# Fitting a helical minibinder to a MoaD/ThiS family protein

How does a binder cover a greasy patch when the rim of that patch carries charge? That was the chemical problem posed by this MoaD/ThiS family protein from a Chloroflexota bacterium. Its strands exposed leucine and phenylalanine, with arginines, polar side chains and glycine-containing loops close by.

The target sequence, possibly one domain of a larger protein: MARVTLYGGLRRLGRASGQEAPGATVRVVLNTLCATNVELARALLDGNGDLRPHVRVLVNGRDIELMRRLDTPLDESDQVAIFPPIAGGGQQYGRGMK

The starting binder, 79 residues long: HPLTRRQLRRRIERHIRRLERFRGDVAGLPGAQSAYDTFMGRLERNIDQPENLADWDDGSLRDFIRFLRRLIRRERRAQ

Here is the predicted structure of the unmutated complex.
Amino acid sequence: MARVTLYGGLRRLGRASGQEAPGATVRVVLNTLCATNVELARALLDGNGDLRPHVRVLVNGRDIELMRRLDTPLDESDQVAIFPPIAGGGQQYGRGMK
Amino acid sequence: HPLTRRQLRRRIERHIRRLERFRGDVAGLPGAQSAYDTFMGRLERNIDQPENLADWDDGSLRDFIRFLRRLIRRERRAQ
Repeated sequence: MARVTLYGGLRRLGRASGQEAPGATVRVVLNTLCATNVELARALLDGNGDLRPHVRVLVNGRDIELMRRLDTPLDESDQVAIFPPIAGGGQQYGRGMK
Repeated sequence: HPLTRRQLRRRIERHIRRLERFRGDVAGLPGAQSAYDTFMGRLERNIDQPENLADWDDGSLRDFIRFLRRLIRRERRAQ
């Protein structure tokens, strides 16, 4: 299970110090986290299950956009960080996003 | 009571100062360097619009520093 830490306002939607989630890829880990957390799902994913614009995911510090994106493989030693969108007129993620 | 704009800017400044102490520790460690640049970059880019980081409290920095220290250890072991 990879360790996942949420930053900014996402911290209120998950566990403050991080949580472990099973999954062989970033996609599976995100789906696992969001399956029981509607507010987190709304903050991270669109209606097609893709990452919302400007959500940033790092695997061991590296941006998945420079890897295989949601198909980036993960193992139990990997550390995942998720950052919310910033800027865009002070919008809040989850509740203020359309 | 939510923090004022001035208080939010001051918090960003404190976070930058604390994180700057890791600049030498991440040098030569690609993952740690990338994570450091990501978090520091968000602080620096929003210091003039600190309300964009209203939810980036001291706990967020503390969790990030723990994450960063784990990356540093991981990459040093891989050497």

All structures and outcomes here were computational predictions about the interface, and none was measured. The binder met the target with its second helix, its third helix and the loop between them. Each candidate was made from the best design so far, the incumbent, and compared with it.

## 1. R42Q and D63T

Binder R42, in helix 2, lay against target F83 and I86 and hydrogen-bonded to the backbone of P84, but sat near the target's like-charged R56. Binder D63, in helix 3, formed a salt bridge with target R11.

The predicted verdict on R42Q with D63T was reduced binding. Q42 kept only the contact with I86, and T63 rested on target Y7 with no salt bridge. Either loss could have outweighed the relief from repulsion, and the pair could not tell us which.

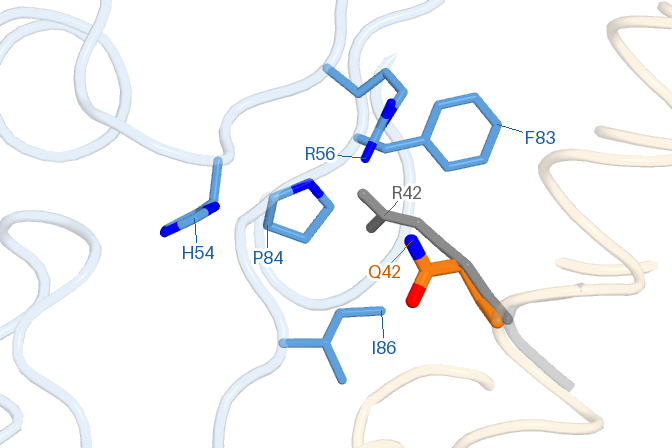
R42Q near target R56, F83, P84 and I86, with the old side chain gray, the new one orange and target residues blue. The close-ups each come from a single predicted structure, whose polar contacts are dashed; the discussion ignores those that don't recur across predictions.

## 2. R74Y

Binder R74, in helix 3, reached a polar target loop, hydrogen-bonding to the side chain and backbone of S77 and pairing with D78. It also leaned on target N60.

After R74Y, the binder showed a large loss in predicted affinity, and no reliable bound arrangement emerged. Tyrosine has neither the charge nor the flexibility of arginine, so it probably could not sustain that network.

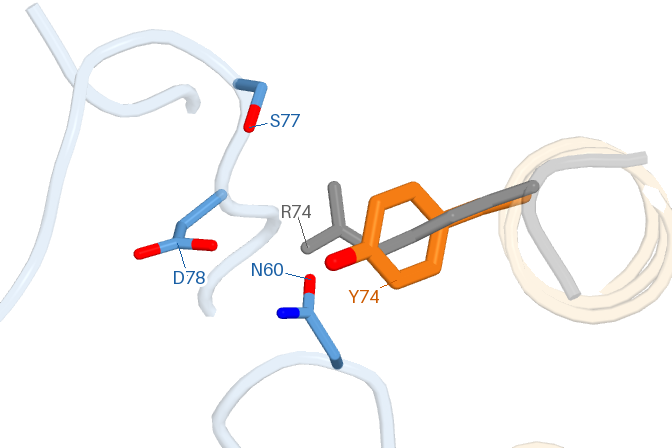
R74Y beside target N60, S77 and D78.

## 3. R42S

This time binder R42 changed alone, giving up its long chain over target F83 and I86 for a small polar group.

In summary, R42S was a major predicted setback. Serine only grazed I86. Removing the charge near target R56 was evidently not enough, most likely because the hydrophobic surface was left uncovered.

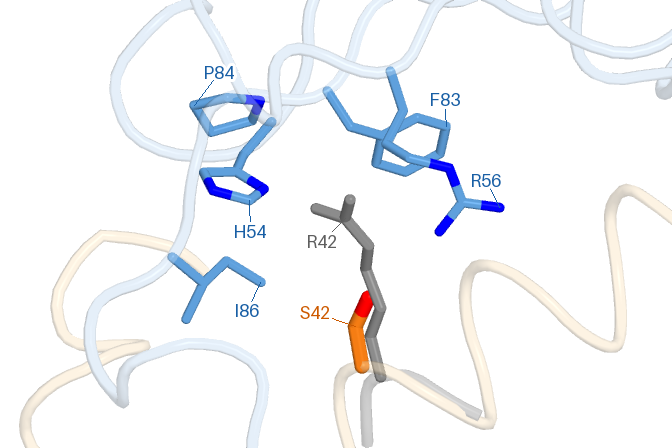
R42S with target R56, F83, P84 and I86.

## 4. D55W

Binder D55, in the connecting loop, sat against target G9 and made a salt bridge with R12 on the same short target helix.

The D55W variant's modelled binding was much weaker than the incumbent's. Tryptophan found target G8, G9 and P84, but the salt bridge vanished. Further away, binder T38 lost target L58 and binder R42 lost F83, which suggested that the bulky ring had disturbed how helix 2 was seated.

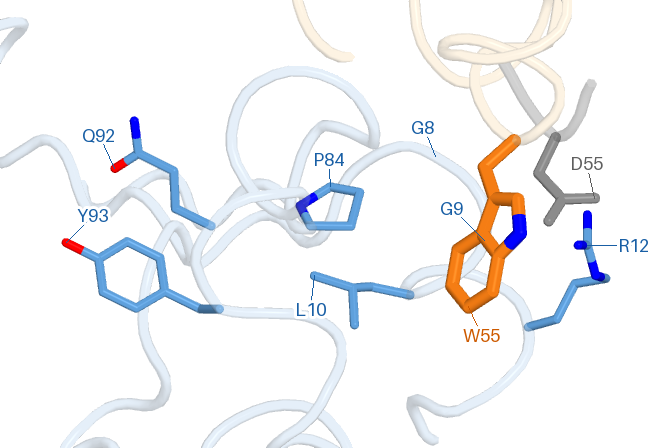
D55W among target G8, G9, R12 and P84.

## 5. T38D

Binder T38, in helix 2, rested on the target's strand residues R56 and L58.

Per the model, binding after T38D moved sharply downward. Aspartate hardly reached either residue and made no salt bridge with the arginine. A carboxylate is costly to strip of water, and beside a leucine that cost probably went unpaid.

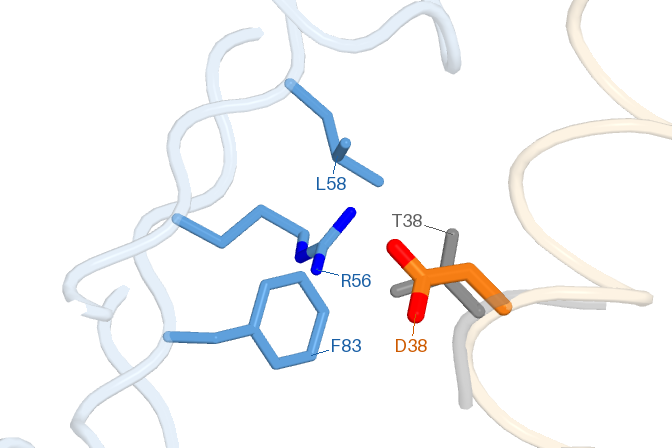
T38D facing target R56, L58 and F83.

## 6. N52L

Binder N52, in the loop, touched target I86.

The predicted verdict on N52L was essentially unchanged binding, and the incumbent stayed. Leucine contacted target I86 and A87, while binder S60 lost its hydrogen bond to the backbone of target G8. Extra hydrophobic contact on this flank seemed to buy little.

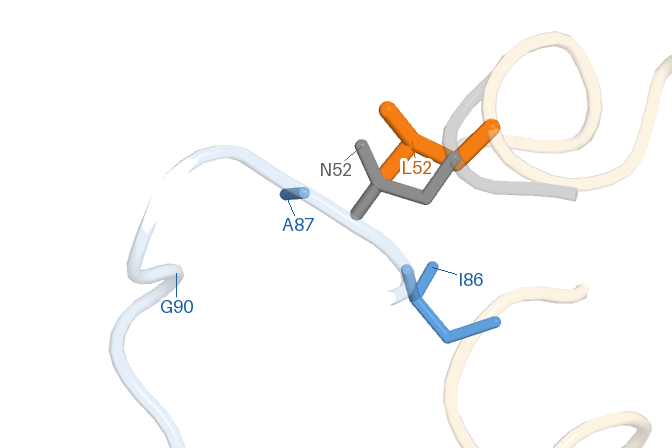
N52L next to target I86, A87 and G90.

## 7. E13R and G24D

Binder E13 and G24 belonged to helix 1, and neither had a persistent contact with the target.

After E13R and G24D, predicted affinity was at about parity with the incumbent. The new residues also stayed clear of the target, which plausibly explained the tolerance. Binder T38 gained a hydrogen bond to target R56 and binder S60 lost its bond to G8, with no net benefit.

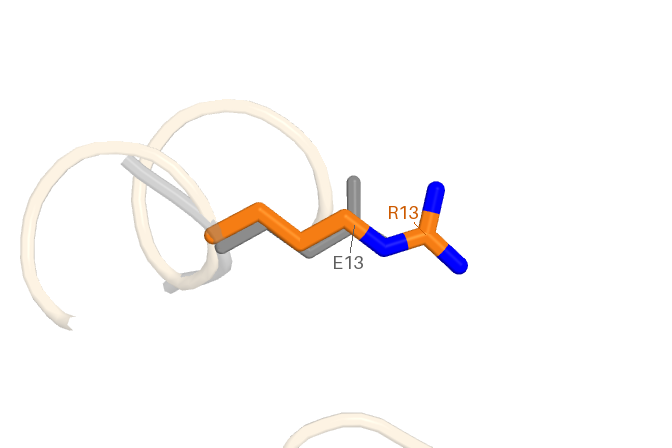
E13R, with no target residue close enough to be drawn.

## 8. G31N and N52Y

Binder G31, in helix 2, just brushed the target loop of N60, G61 and R62. Its substitution came with an aromatic replacement for binder N52, the neighbour of target I86.

In summary, G31N with N52Y was a neutral change in the prediction. N31 remained at the fringe, and Y52 contacted target G88 in place of I86. With asparagine, leucine and tyrosine all accommodated, position 52 looked permissive.

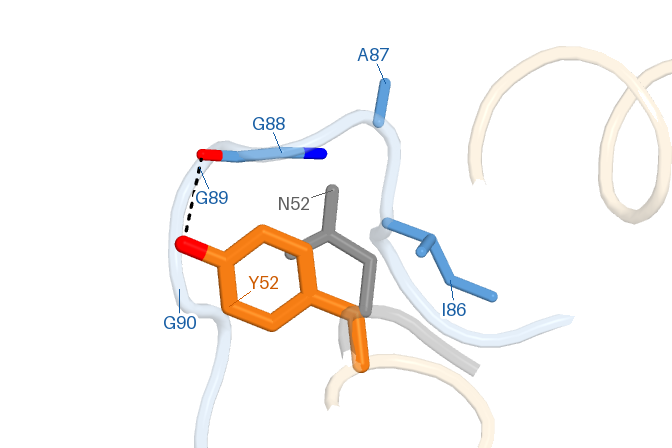
N52Y along target I86, A87 and G88.

## 9. D55W and R74N

These substitutions lay far apart on the interface, where binder D55 paired with target R12 and binder R74 with target D78.

The double variant's computed binding was far weaker than the incumbent's, and it had no dependable docked position. Neither new side chain could preserve the old charge pairing. Since D55W had already fared badly alone, the effect of R74N remained unresolved.

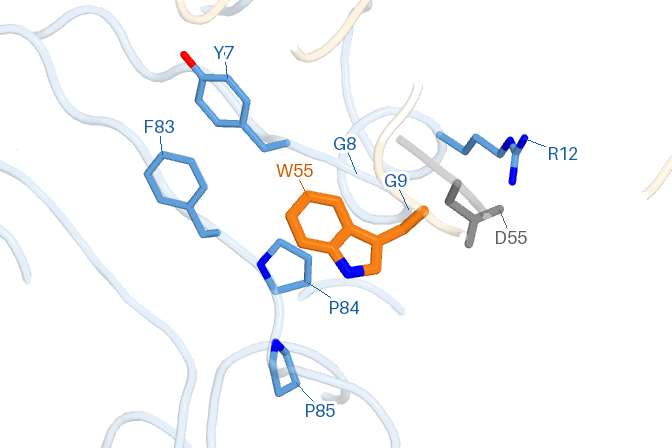
D55W near target G8, G9, R12 and P84.

## 10. G31E and A35W

Binder G31 skimmed the target loop around G61. One helical turn along, binder A35 lightly touched target L58 and G61.

Per the model, binding after G31E and A35W fell steeply, and the binder could not be placed with confidence. Light contact need not mean spare room. As position 31 had accepted asparagine, crowding by tryptophan was a reasonable suspect, although the glutamate's charge could also have mattered.

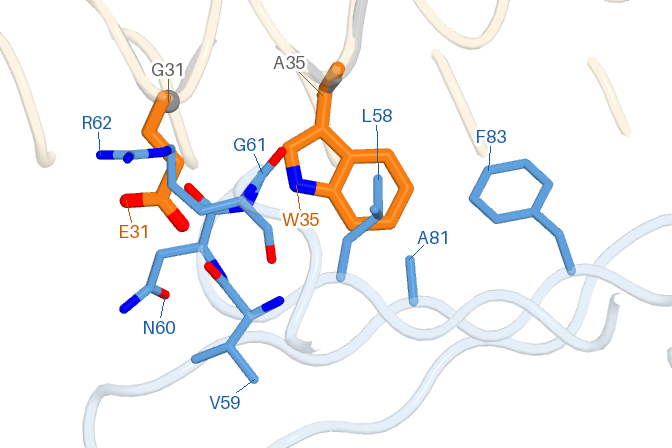
A35W and G31E laid onto the earlier design's pose, near target L58, N60, G61 and R62.

## 11. L71H

Binder L71, in helix 3, lay against target N60.

The predicted verdict on L71H was greatly reduced binding, with no trustworthy pose to inspect. Although the partner was polar, leucine's shape may have fitted where a flat, polar ring could not. The contacts alone did not explain so large a loss.

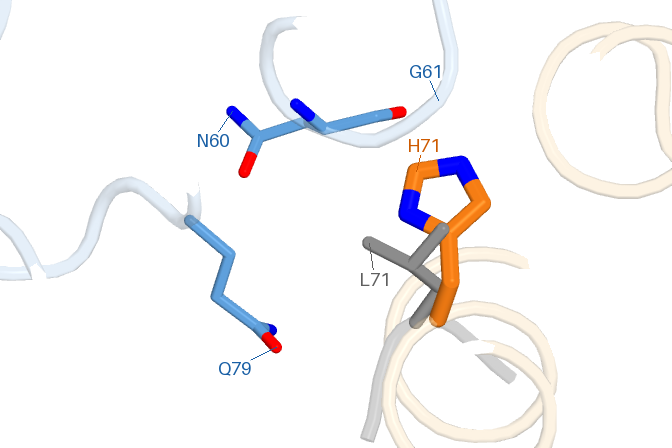
L71H beside target N60, G61 and Q79.

## 12. F39T and G59E

Binder F39, in helix 2, met target F83, one aromatic residue against another. Binder G59, in helix 3, scarcely touched target R11.

After F39T and G59E, the binder showed a large drop in predicted affinity. E59 did form a salt bridge with R11, but T39 almost lost F83, and binder W56 and S60 lost their contacts with target G8. Uncovering F83 was a likely cost, though neither substitution was tested alone.

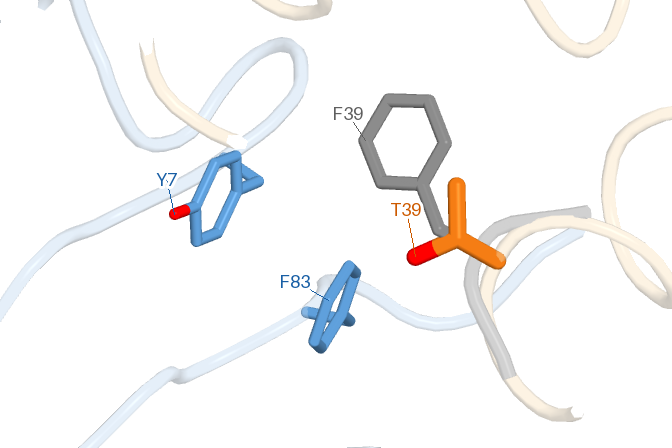
F39T with target Y7 and F83.

## 13. R42I

Here we returned to binder R42, with its chain across target F83 and I86, its hydrogen bond to the P84 backbone and its charge near target R56.

In summary, R42I was a predicted improvement, and it became the incumbent. Isoleucine held on to F83 and shed the repulsion, even while giving up the hydrogen bond. Glutamine and serine had also removed the charge, but both had lost F83. The position apparently wanted nonpolar bulk.

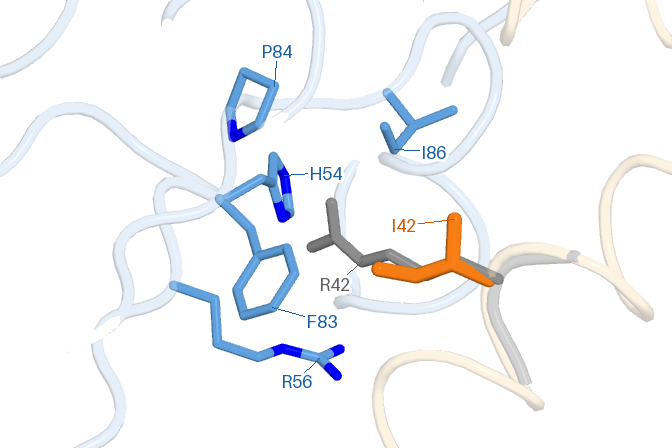
R42I among target R56, F83, P84 and I86.

## 14. T38V

On the new incumbent, binder T38 still rested on target R56 and L58. Valine offered nearly the same shape, with a methyl in place of the hydroxyl.

The T38V variant's modelled binding was on par with the incumbent's, so it was not carried forward. V38 kept both contacts and added target F83, while binder R70 lost a hydrogen bond to target Q79. Set beside aspartate, this suggested that a compact, uncharged side chain mattered more than the hydroxyl.

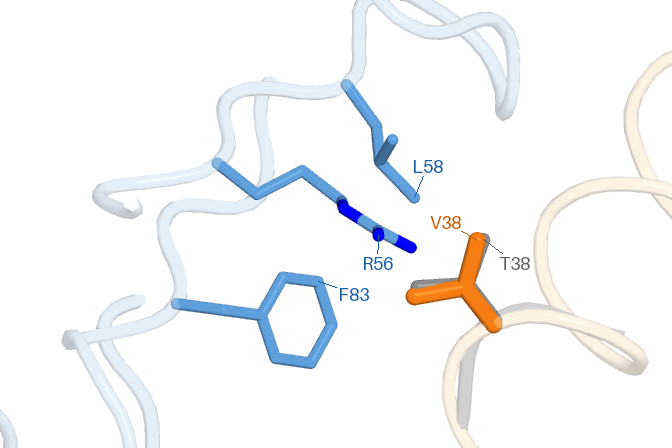
T38V against target R56, L58 and F83.

## 15. S60N and F67L

Both positions were in helix 3. In the incumbent, binder S60 only brushed target Y7, G8 and R11, while binder F67 lay on the target's strand residues Q79 and A81.

Per the model, binding after S60N and F67L moved upward, and both joined R42I in the incumbent. Binder N60 nestled against Y7 and R11 and hydrogen-bonded to the G8 backbone, while L67 contacted Y7 and Q79. Binder D63 also gained hydrogen bonds to target Y7 and the backbone of S17. The helix seemed to settle better around Y7, but the credit belonged to the pair.

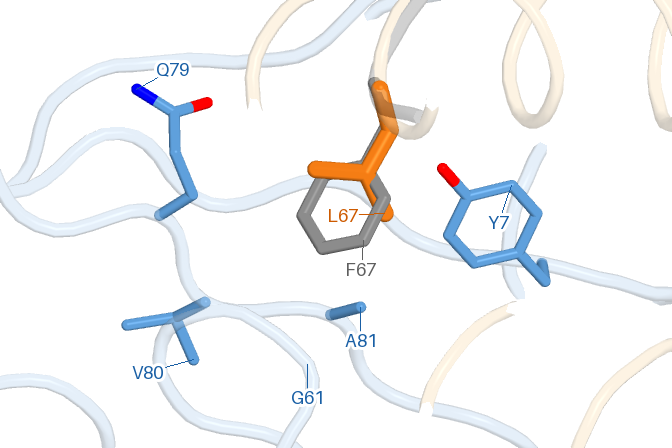
F67L near target Y7, Q79 and A81.

## 16. W56F

Binder W56, in the loop, spread across target G8, F83, P84 and I86.

The predicted verdict on W56F was little change in binding, and tryptophan was retained. Phenylalanine kept only G8 and I86, while binder D55 gained contact with target G8 and binder R66 a hydrogen bond to target S17. Those adjustments may have compensated for the smaller ring.

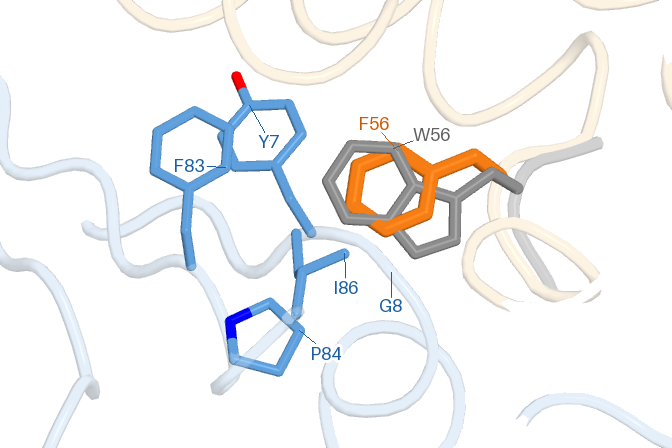
W56F with target Y7, G8, F83, P84 and I86.

## 17. N60Y

The binder's N60 lay against target Y7 and R11 and hydrogen-bonded to the backbone of G8.

After N60Y, the binder showed a large loss in predicted affinity relative to the incumbent. Tyrosine contacted target Y7, G8 and F83 but made no such hydrogen bond, and binder W56 lost G8 and P84. Serine variants had lost the bond harmlessly, so crowding of the tryptophan was probably part of the problem.

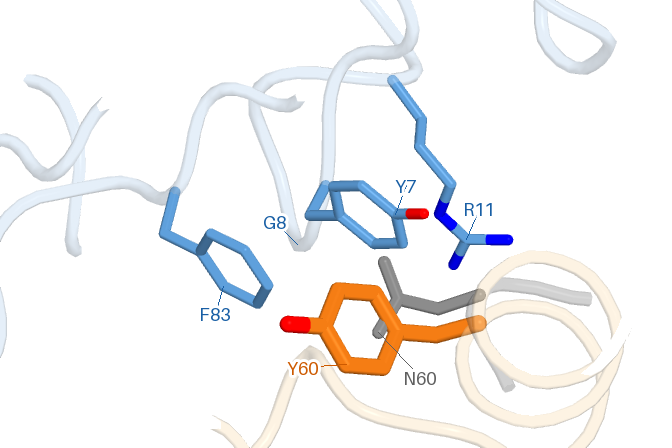
Binder N60Y among target Y7, G8, R11 and F83.

## What this target wants from a binder

The best design carried R42I, S60N and F67L. It was predicted to bind far better than the starting design, with a confidently modelled interface.

Its sequence: HPLTRRQLRRRIERHIRRLERFRGDVAGLPGAQSAYDTFMGILERNIDQPENLADWDDGNLRDFIRLLRRLIRRERRAQ

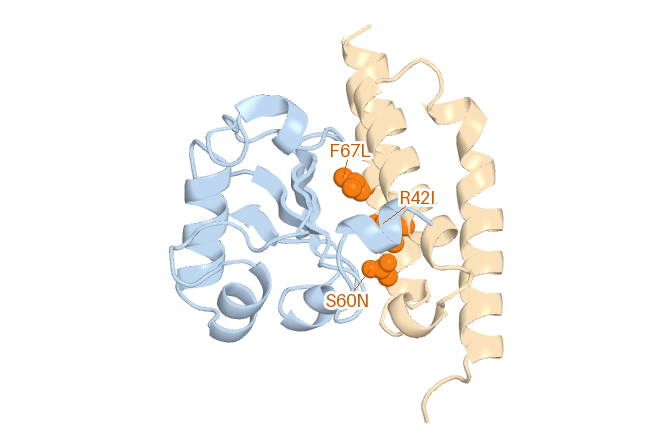
The whole final complex, with the target pale blue, the binder pale orange and the side chains that differ from the start as orange spheres.

The predictions favored a nonpolar centre over target F83 and I86, supplied by binder F39, I42, W56 and the untested F64. Position 42 did best with hydrophobic bulk, position 56 accepted either tryptophan or phenylalanine, and position 38 suited a compact, uncharged side chain facing target L58.

Along helix 3, they favored a modest polar residue at binder position 60 together with leucine at 67, both against target Y7, and the retention of leucine at 71. At the rim, they favored keeping binder R74 for target S77 and D78, and acidic residues at binder positions 55, 57 and 63 facing the helix that bears target R11 and R12, although D55's salt bridge was not seen in the final model. Binder position 52 and the tested sites in helix 1 were tolerant.

The predictions weighed against a carboxylate at 38, a small polar residue at 42, histidine at 71 and large rings at 55, 60 or 74. With less certainty, they also argued against shrinking 39 or enlarging 35. An added salt bridge or a bigger ring did not rescue candidates that loosened the binder's hold on the centre.